Our target is a DUF2059 domain-containing protein from Candidatus Falkowbacteria.

Target sequence: MAQPAAVQTIAAKIMAAVGSEHLPAEAKELIQENLEAQILRRLGLIIIEHLDEEGLKAYEQLTAGGALPTAGEMQSFLEAYLPDYEEKVKAGMGEFMKEVAEIIQKSHAKS

Starting minibinder: NIDFAEILEELFPDNKDMFFYHIALGMLYPFYEEFEKFFERLIELAKKLEEEGNEEAYEEIEAQIALWKKAKKKYKKKFKRIYDFLFS

Predicted starting complex, target first:
Amino acid sequence: MAQPAAVQTIAAKIMAAVGSEHLPAEAKELIQENLEAQILRRLGLIIIEHLDEEGLKAYEQLTAGGALPTAGEMQSFLEAYLPDYEEKVKAGMGEFMKEVAEIIQKSHAKS
Amino acid sequence: NIDFAEILEELFPDNKDMFFYHIALGMLYPFYEEFEKFFERLIELAKKLEEEGNEEAYEEIEAQIALWKKAKKKYKKKFKRIYDFLFS
Repeated sequence: MAQPAAVQTIAAKIMAAVGSEHLPAEAKELIQENLEAQILRRLGLIIIEHLDEEGLKAYEQLTAGGALPTAGEMQSFLEAYLPDYEEKVKAGMGEFMKEVAEIIQKSHAKS
Repeated sequence: NIDFAEILEELFPDNKDMFFYHIALGMLYPFYEEFEKFFERLIELAKKLEEEGNEEAYEEIEAQIALWKKAKKKYKKKFKRIYDFLFS
């Protein structure tokens, strides 16, 4: 039985925390998918904004064949070009979650 | 308040394969047109919910639209550096 991906779990926890679990199934599904997409956007941005030009060039070469890097290739890349990625991701995702909370709290105030 | 520390622990599970896969996907965001499809689906659902009179669900979908727009606007300028580097 596969474990849920971290992105899916984070999105589900955000939905629970903001009280979206009671909504119609179609709305919940789309909210979950949108949160996952925005989490992916932020993960990519966090890494990209911290890479120097050598790291960006290395990533371009890694993807030059048109294929998505494997998990092992991605791990090796980050260990070589951004070895403190865990710290950077944690800090950047913390900022992201504050932004999400602000938007949702603002929406609830309108209601 | 949301407990960000508890949620953030999910970023680093024992098996990190999916985490690294998701980072790889996110780094290709400027070239991954699939993300734009969510905006159209959000708009369509918001219209349906408004017509049905489900104001609570409508407002939650509108919050998602706002989140989607803010994320795109915030990252449009920052992703330009990588886009110009890769496709110049």

Every structure and every effect on binding here is computed rather than measured.

Our first candidate makes two mutations in the binder, F12E and W68Y, and is predicted to be damaging. Phe12, in a loop, rests against the target's Glu86, Val89 and Lys90. Glutamate keeps none of these contacts, and the binder's Lys16 loses its salt bridge to Glu86. Position 68 only grazes the target with either ring, so suspicion falls on F12E.

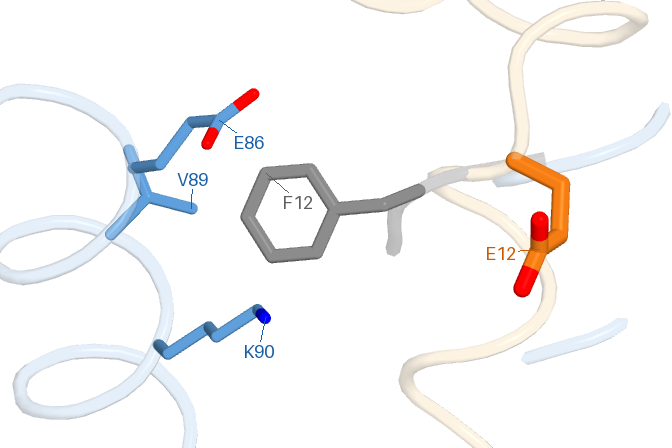
F12E beside target Glu86, Val89 and Lys90, with the old side chain gray, the new one orange and target residues blue. The close-ups each come from a single predicted structure, whose polar contacts are dashed; the text counts only contacts that most of the models share.

Next comes L67I, in helix 4, which is predicted to be advantageous and becomes the parent, the design we build on. Isoleucine keeps the target's Val100 and Ile103 and trades Gln38 for Ile104. Its branching probably suits this hydrophobic patch better.

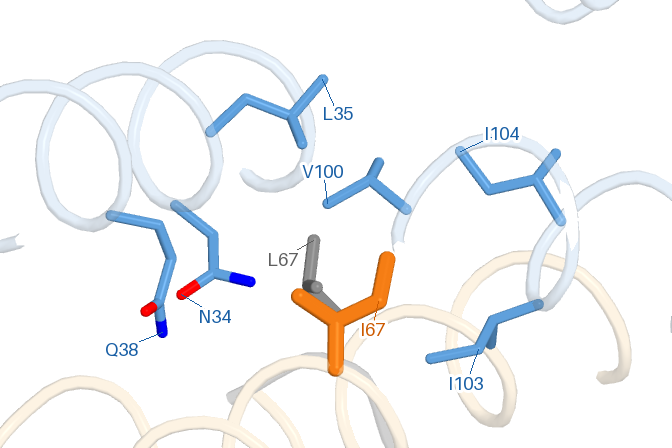
L67I among target Gln38, Val100, Ile103 and Ile104.

Pairing L11P with R41H is predicted to be damaging. Leu11 reaches the target's Ile10, Leu43 and Met93, whereas proline only brushes Ile10 and may distort helix 1. In helix 3, histidine keeps target Leu30 but drops the salt bridge to Glu33. Either loss could matter.

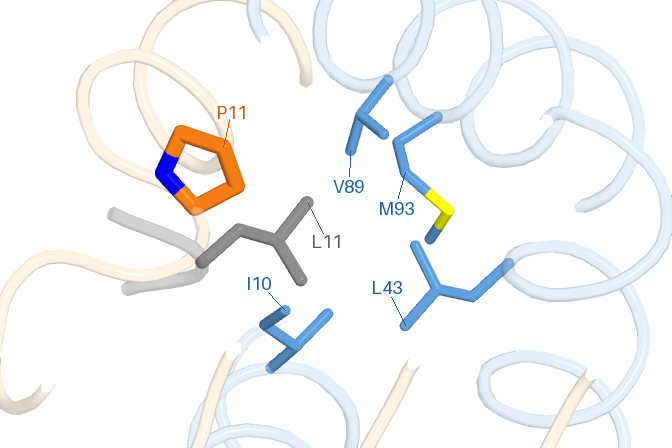
L11P near target Ile10, Leu43, Val89 and Met93.

F4S, in helix 1, is predicted to be tolerated, with no real change, so the parent stays. The ring lies across the target's Met97, Lys98 and Ala101, while serine scarcely reaches Met97. Apparently this packing is dispensable.

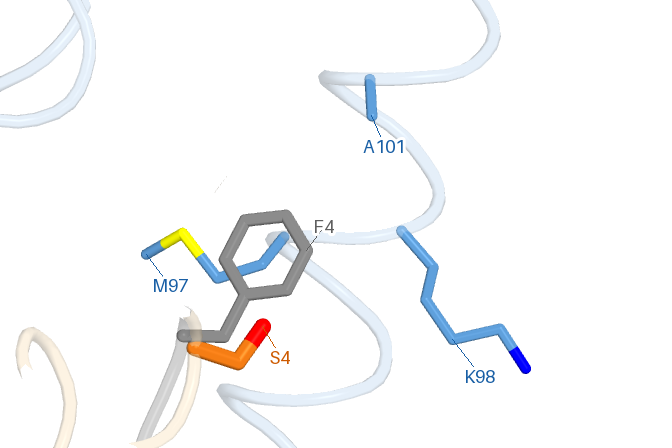
F4S with target Met97, Lys98 and Ala101.

Now take H22V with F85V, a pair predicted to be advantageous, and we keep both. In helix 2, Val22 holds on to target Val7 and exchanges Ala6 and Leu40 for Pro4. In helix 4, Val85 adds target Glu53 to Leu56 and Lys57. Valine may suit the nonpolar surroundings of position 22, but neither mutation is tested alone.

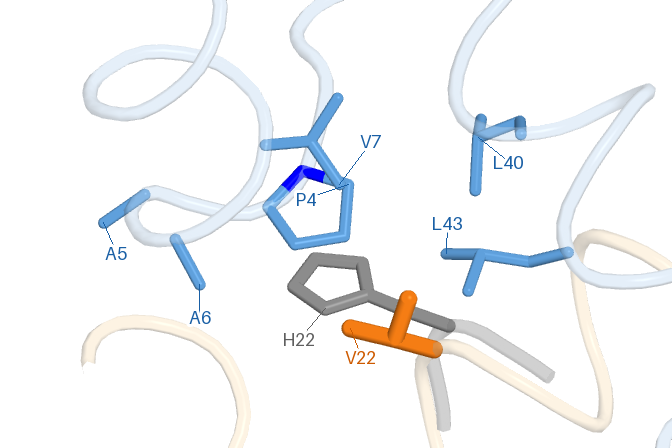
H22V amid target Pro4, Ala6, Val7 and Leu40.

A66E and K78A, both in helix 4, are together predicted to be advantageous and join the parent. Glu66 makes fuller contact with target Ile103 than alanine does. Ala78 largely withdraws from target Leu45 and Glu49, while the binder's Lys74 picks up a salt bridge to Glu49. The gain could come from either site.

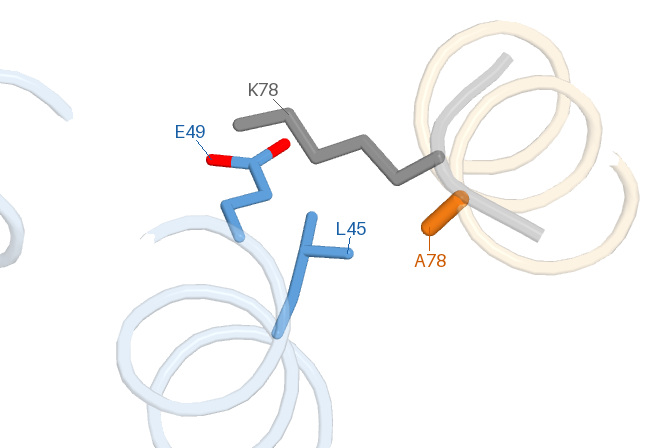
K78A next to target Leu45 and Glu49.

With I23F, in helix 2, the predicted effect is damaging. Phenylalanine keeps the target's Leu43 and Met74 and adds Leu78 and Val89, but the binder's Phe19 loses Val89 and its Met27 loses target Gly44. The larger ring seems to gain contacts at its neighbors' expense.

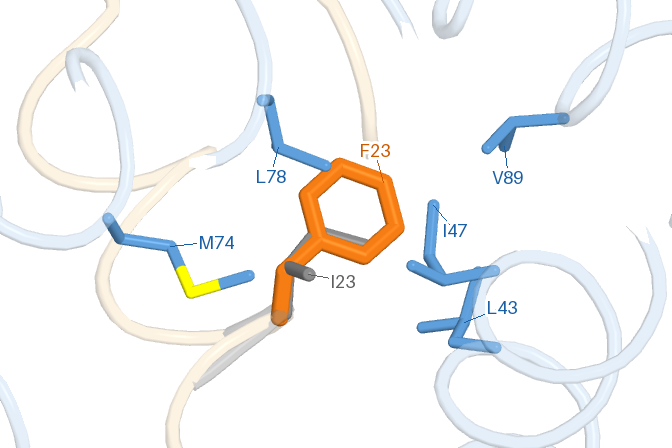
I23F among target Leu43, Met74, Leu78 and Val89.

The candidate carrying L25F and E66S is predicted to be damaging. In helix 2, Phe25 retains the target's Pro4, Leu40 and Leu68 and adds Met1, while Ser66 nearly lets go of target Ile103. The cost may lie in that loosening or in the ring's bulk.

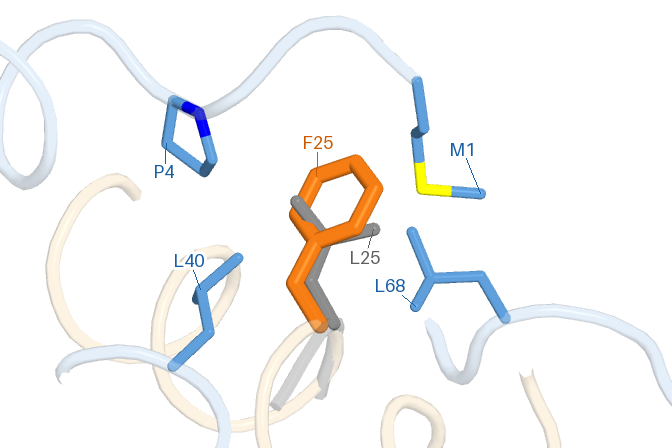
L25F with target Met1, Pro4, Leu40 and Leu68.

Combining I2Y, E56N and A57F is predicted to be severely damaging. Tyr2, in a loop, adds target Ala101 to Ala17. In helix 4, Asn56 gives up glutamate's hydrogen bond to target His22 and its contact with Leu23, while Phe57 spreads from target Pro24 onto Leu23 and Ala27. This candidate alone cannot separate the three.

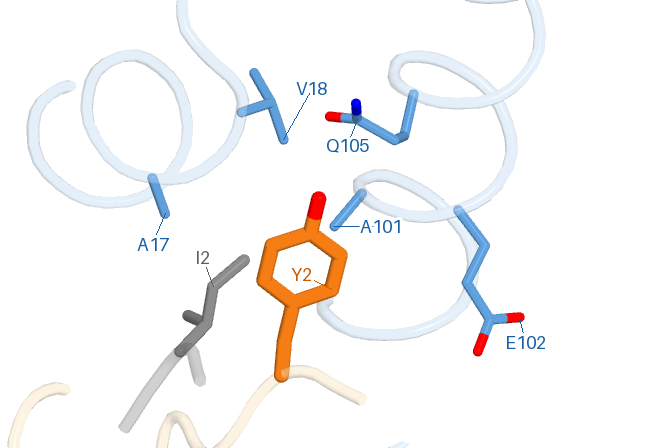
I2Y near target Ala17, Val18 and Ala101.

What about A57F by itself? It too is predicted to be severely damaging. Alanine sits against target Pro24; phenylalanine loses that contact and only skims Leu23, and the binder's Glu56 loses its hydrogen bond to target His22. There is probably no room for a ring, which could also explain the previous result.

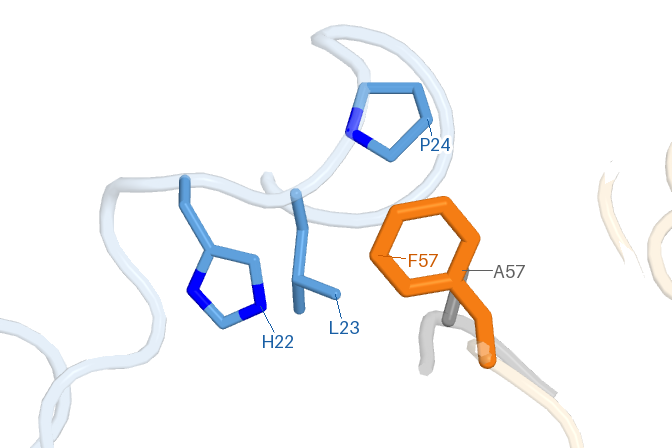
A57F beside target His22, Leu23 and Pro24.

F4P, F20L and E60A, taken together, are predicted to be damaging. Pro4 meets only target Gly94, though serine has already shown that the ring there can go. Leu20, in helix 2, loses target Leu78, and Ala60, in helix 4, cannot make glutamate's hydrogen bonds to target Ser20 and His108. Those losses, or proline's rigid backbone, are plausible causes.

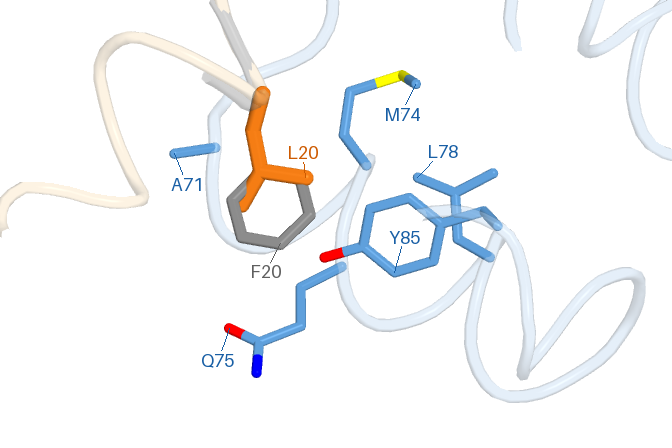
F20L among target Ala71, Met74, Gln75, Leu78 and Tyr85.

Within helix 2, G26Q plus L28P is predicted to be damaging. Glutamine makes fuller contact than glycine with the target's Leu40 and Gly44, but proline abandons Thr63 and Leu68. The binder's Ala24 and Leu25 also lose contacts, as we might expect if proline disturbs the helix.

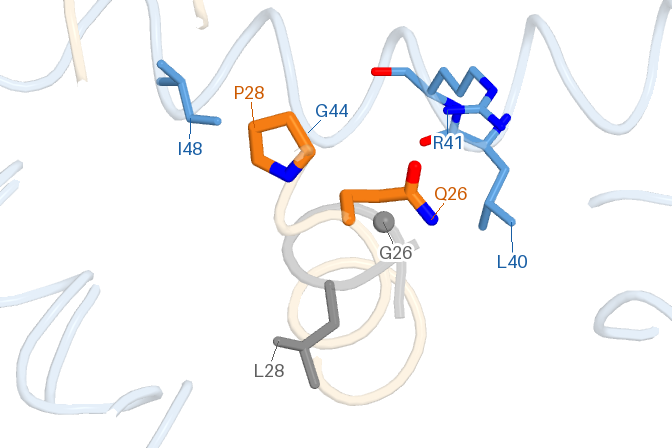
L28P and G26Q near target Leu40, Arg41, Gly44 and Ile48, with the old binder laid onto the new pose.

In the same helix, I23V with G26E is predicted to be highly damaging. Val23 leaves the target's Leu43 and Met74 for Ile47, and Glu26 forms a salt bridge with target Arg41. That bridge evidently does not compensate, perhaps because valine is too short or because replacing glycine crowds the interface.

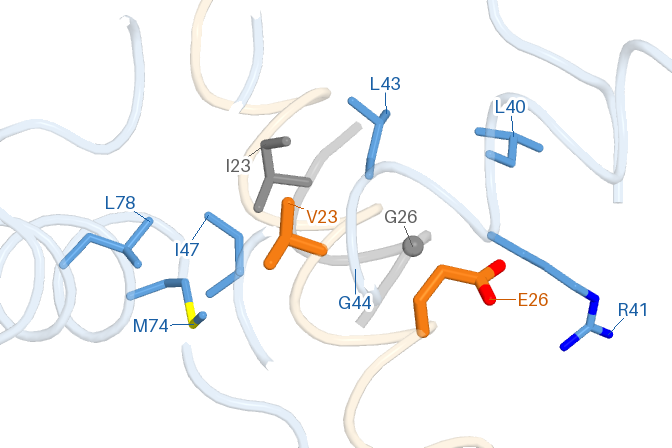
I23V and G26E with target Leu40, Arg41, Leu43, Ile47 and Met74.

For R41V alone, the predicted effect is severely damaging. Valine still touches target Leu30, but the salt bridge from the binder's Arg41 to target Glu33 disappears. Histidine loses it too, so the charge pair probably matters, although the contacts do not explain why valine fares so much worse.

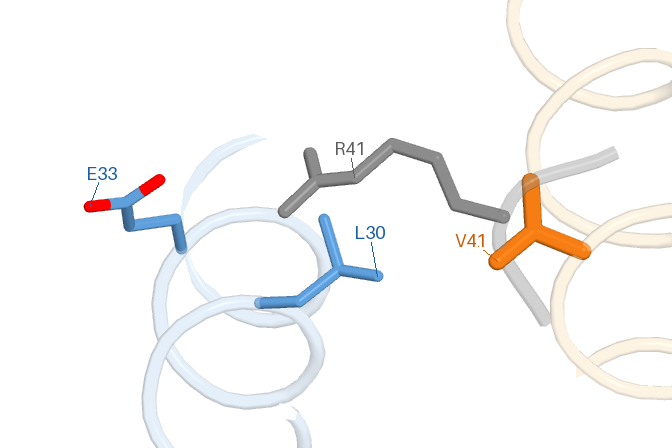
R41V facing target Leu30 and Glu33.

E59Y, in helix 4, is predicted to be tolerated, an essentially neutral change that we do not keep. Tyrosine stays against the target's Lys110 and Ser111 and releases Ser107, suggesting that this position does not depend on a negative charge.

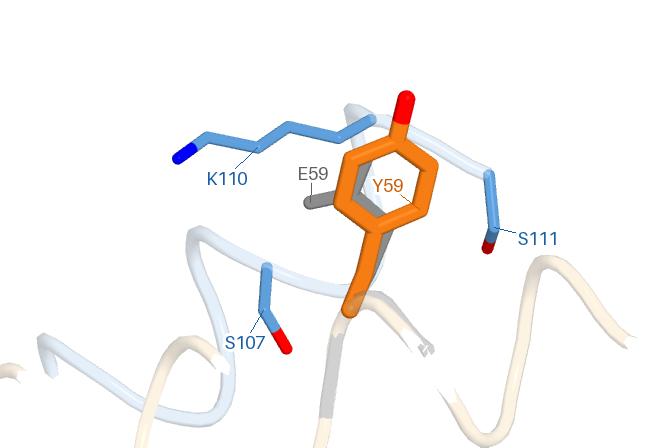
E59Y alongside target Ser107, Lys110 and Ser111.

Another candidate brings together I2S, I67F and Y75P, and is predicted to be strongly damaging. Ser2 loses target Ala17, and Phe67 trades target Ile104 for Phe96 and Glu99. Pro75 gives up most of tyrosine's contact with target Arg41 and Leu45. A proline inside helix 4 is a natural suspect, but it is not isolated.

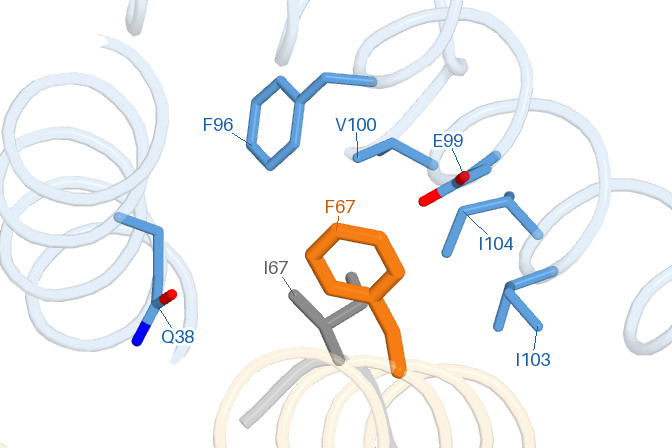
I67F amid target Phe96, Glu99, Val100, Ile103 and Ile104.

In helix 3, R41I with L45R is predicted to be damaging. Both new side chains touch target Leu30, but Ile41 lacks the bridge to Glu33, and Arg45 loses leucine's contacts with target Glu26 and Ala27. The binder's Lys48 also loses its bridge to Glu26, so weaker charge pairing may be responsible.

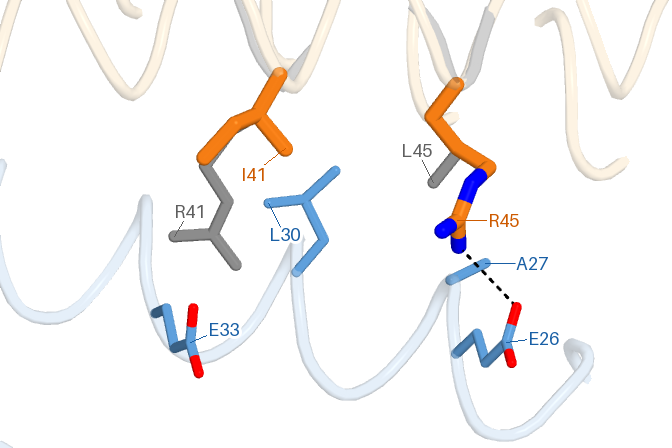
L45R and R41I opposite target Glu26, Ala27, Leu30 and Glu33.

Then we have L8V, L28M and Y29S, which together are predicted to be advantageous and are kept. Val8, in helix 1, preserves leucine's contacts with target Lys90, Met93 and Met97. In helix 2, Met28 adds the target's loop residues Gly66 and Pro69 to Thr63 and Leu68, and Ser29 meets target Leu40 and Arg41, where tyrosine has no lasting partner. The binder's Glu9 also gains a salt bridge to Lys90. Flexible methionine may follow the loop better, but the credit belongs to the group.

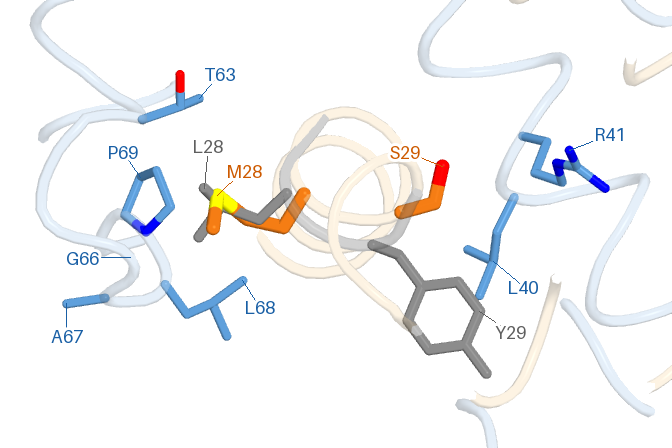
L28M and Y29S with target Leu40, Arg41, Thr63, Gly66, Leu68 and Pro69.

That candidate is our best overall. It carries L8V, H22V, L28M, Y29S, A66E, L67I, K78A and F85V, is predicted to be far better than the start, and has a confidently modelled interface.

Its sequence is: NIDFAEIVEELFPDNKDMFFYVIALGMMSPFYEEFEKFFERLIELAKKLEEEGNEEAYEEIEAQIEIWKKAKKKYKKAFKRIYDVLFS

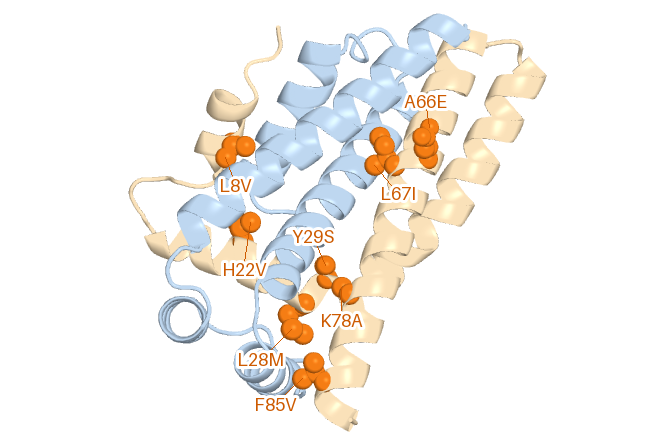
The whole final complex, with the target pale blue, the binder pale orange and side chains that differ from the start as orange spheres.

So what does this target want? The predictions favor hydrophobic side chains of well-matched size. Single mutations support binder Ile67 against the target's Val100, Ile103 and Ile104, Ile23 against target Leu43 and Met74, and a small Ala57 beside target Pro24. Combined mutations suggest, less firmly, keeping the binder's aromatic Phe12, Phe20 and Tyr75, its Leu11 and Leu45, and its Gly26, with valine at 22 and methionine at 28.

Around that packing, the predictions favor specific polar partners, most clearly binder Arg41 with target Glu33, and probably binder Glu56 and Glu60 with the target's His22, Ser20 and His108. Binder positions 4 and 59 allow some latitude. The things to avoid appear to be bulky rings at 23 and 57, prolines within the helices, and mutations that strip out those polar pairings.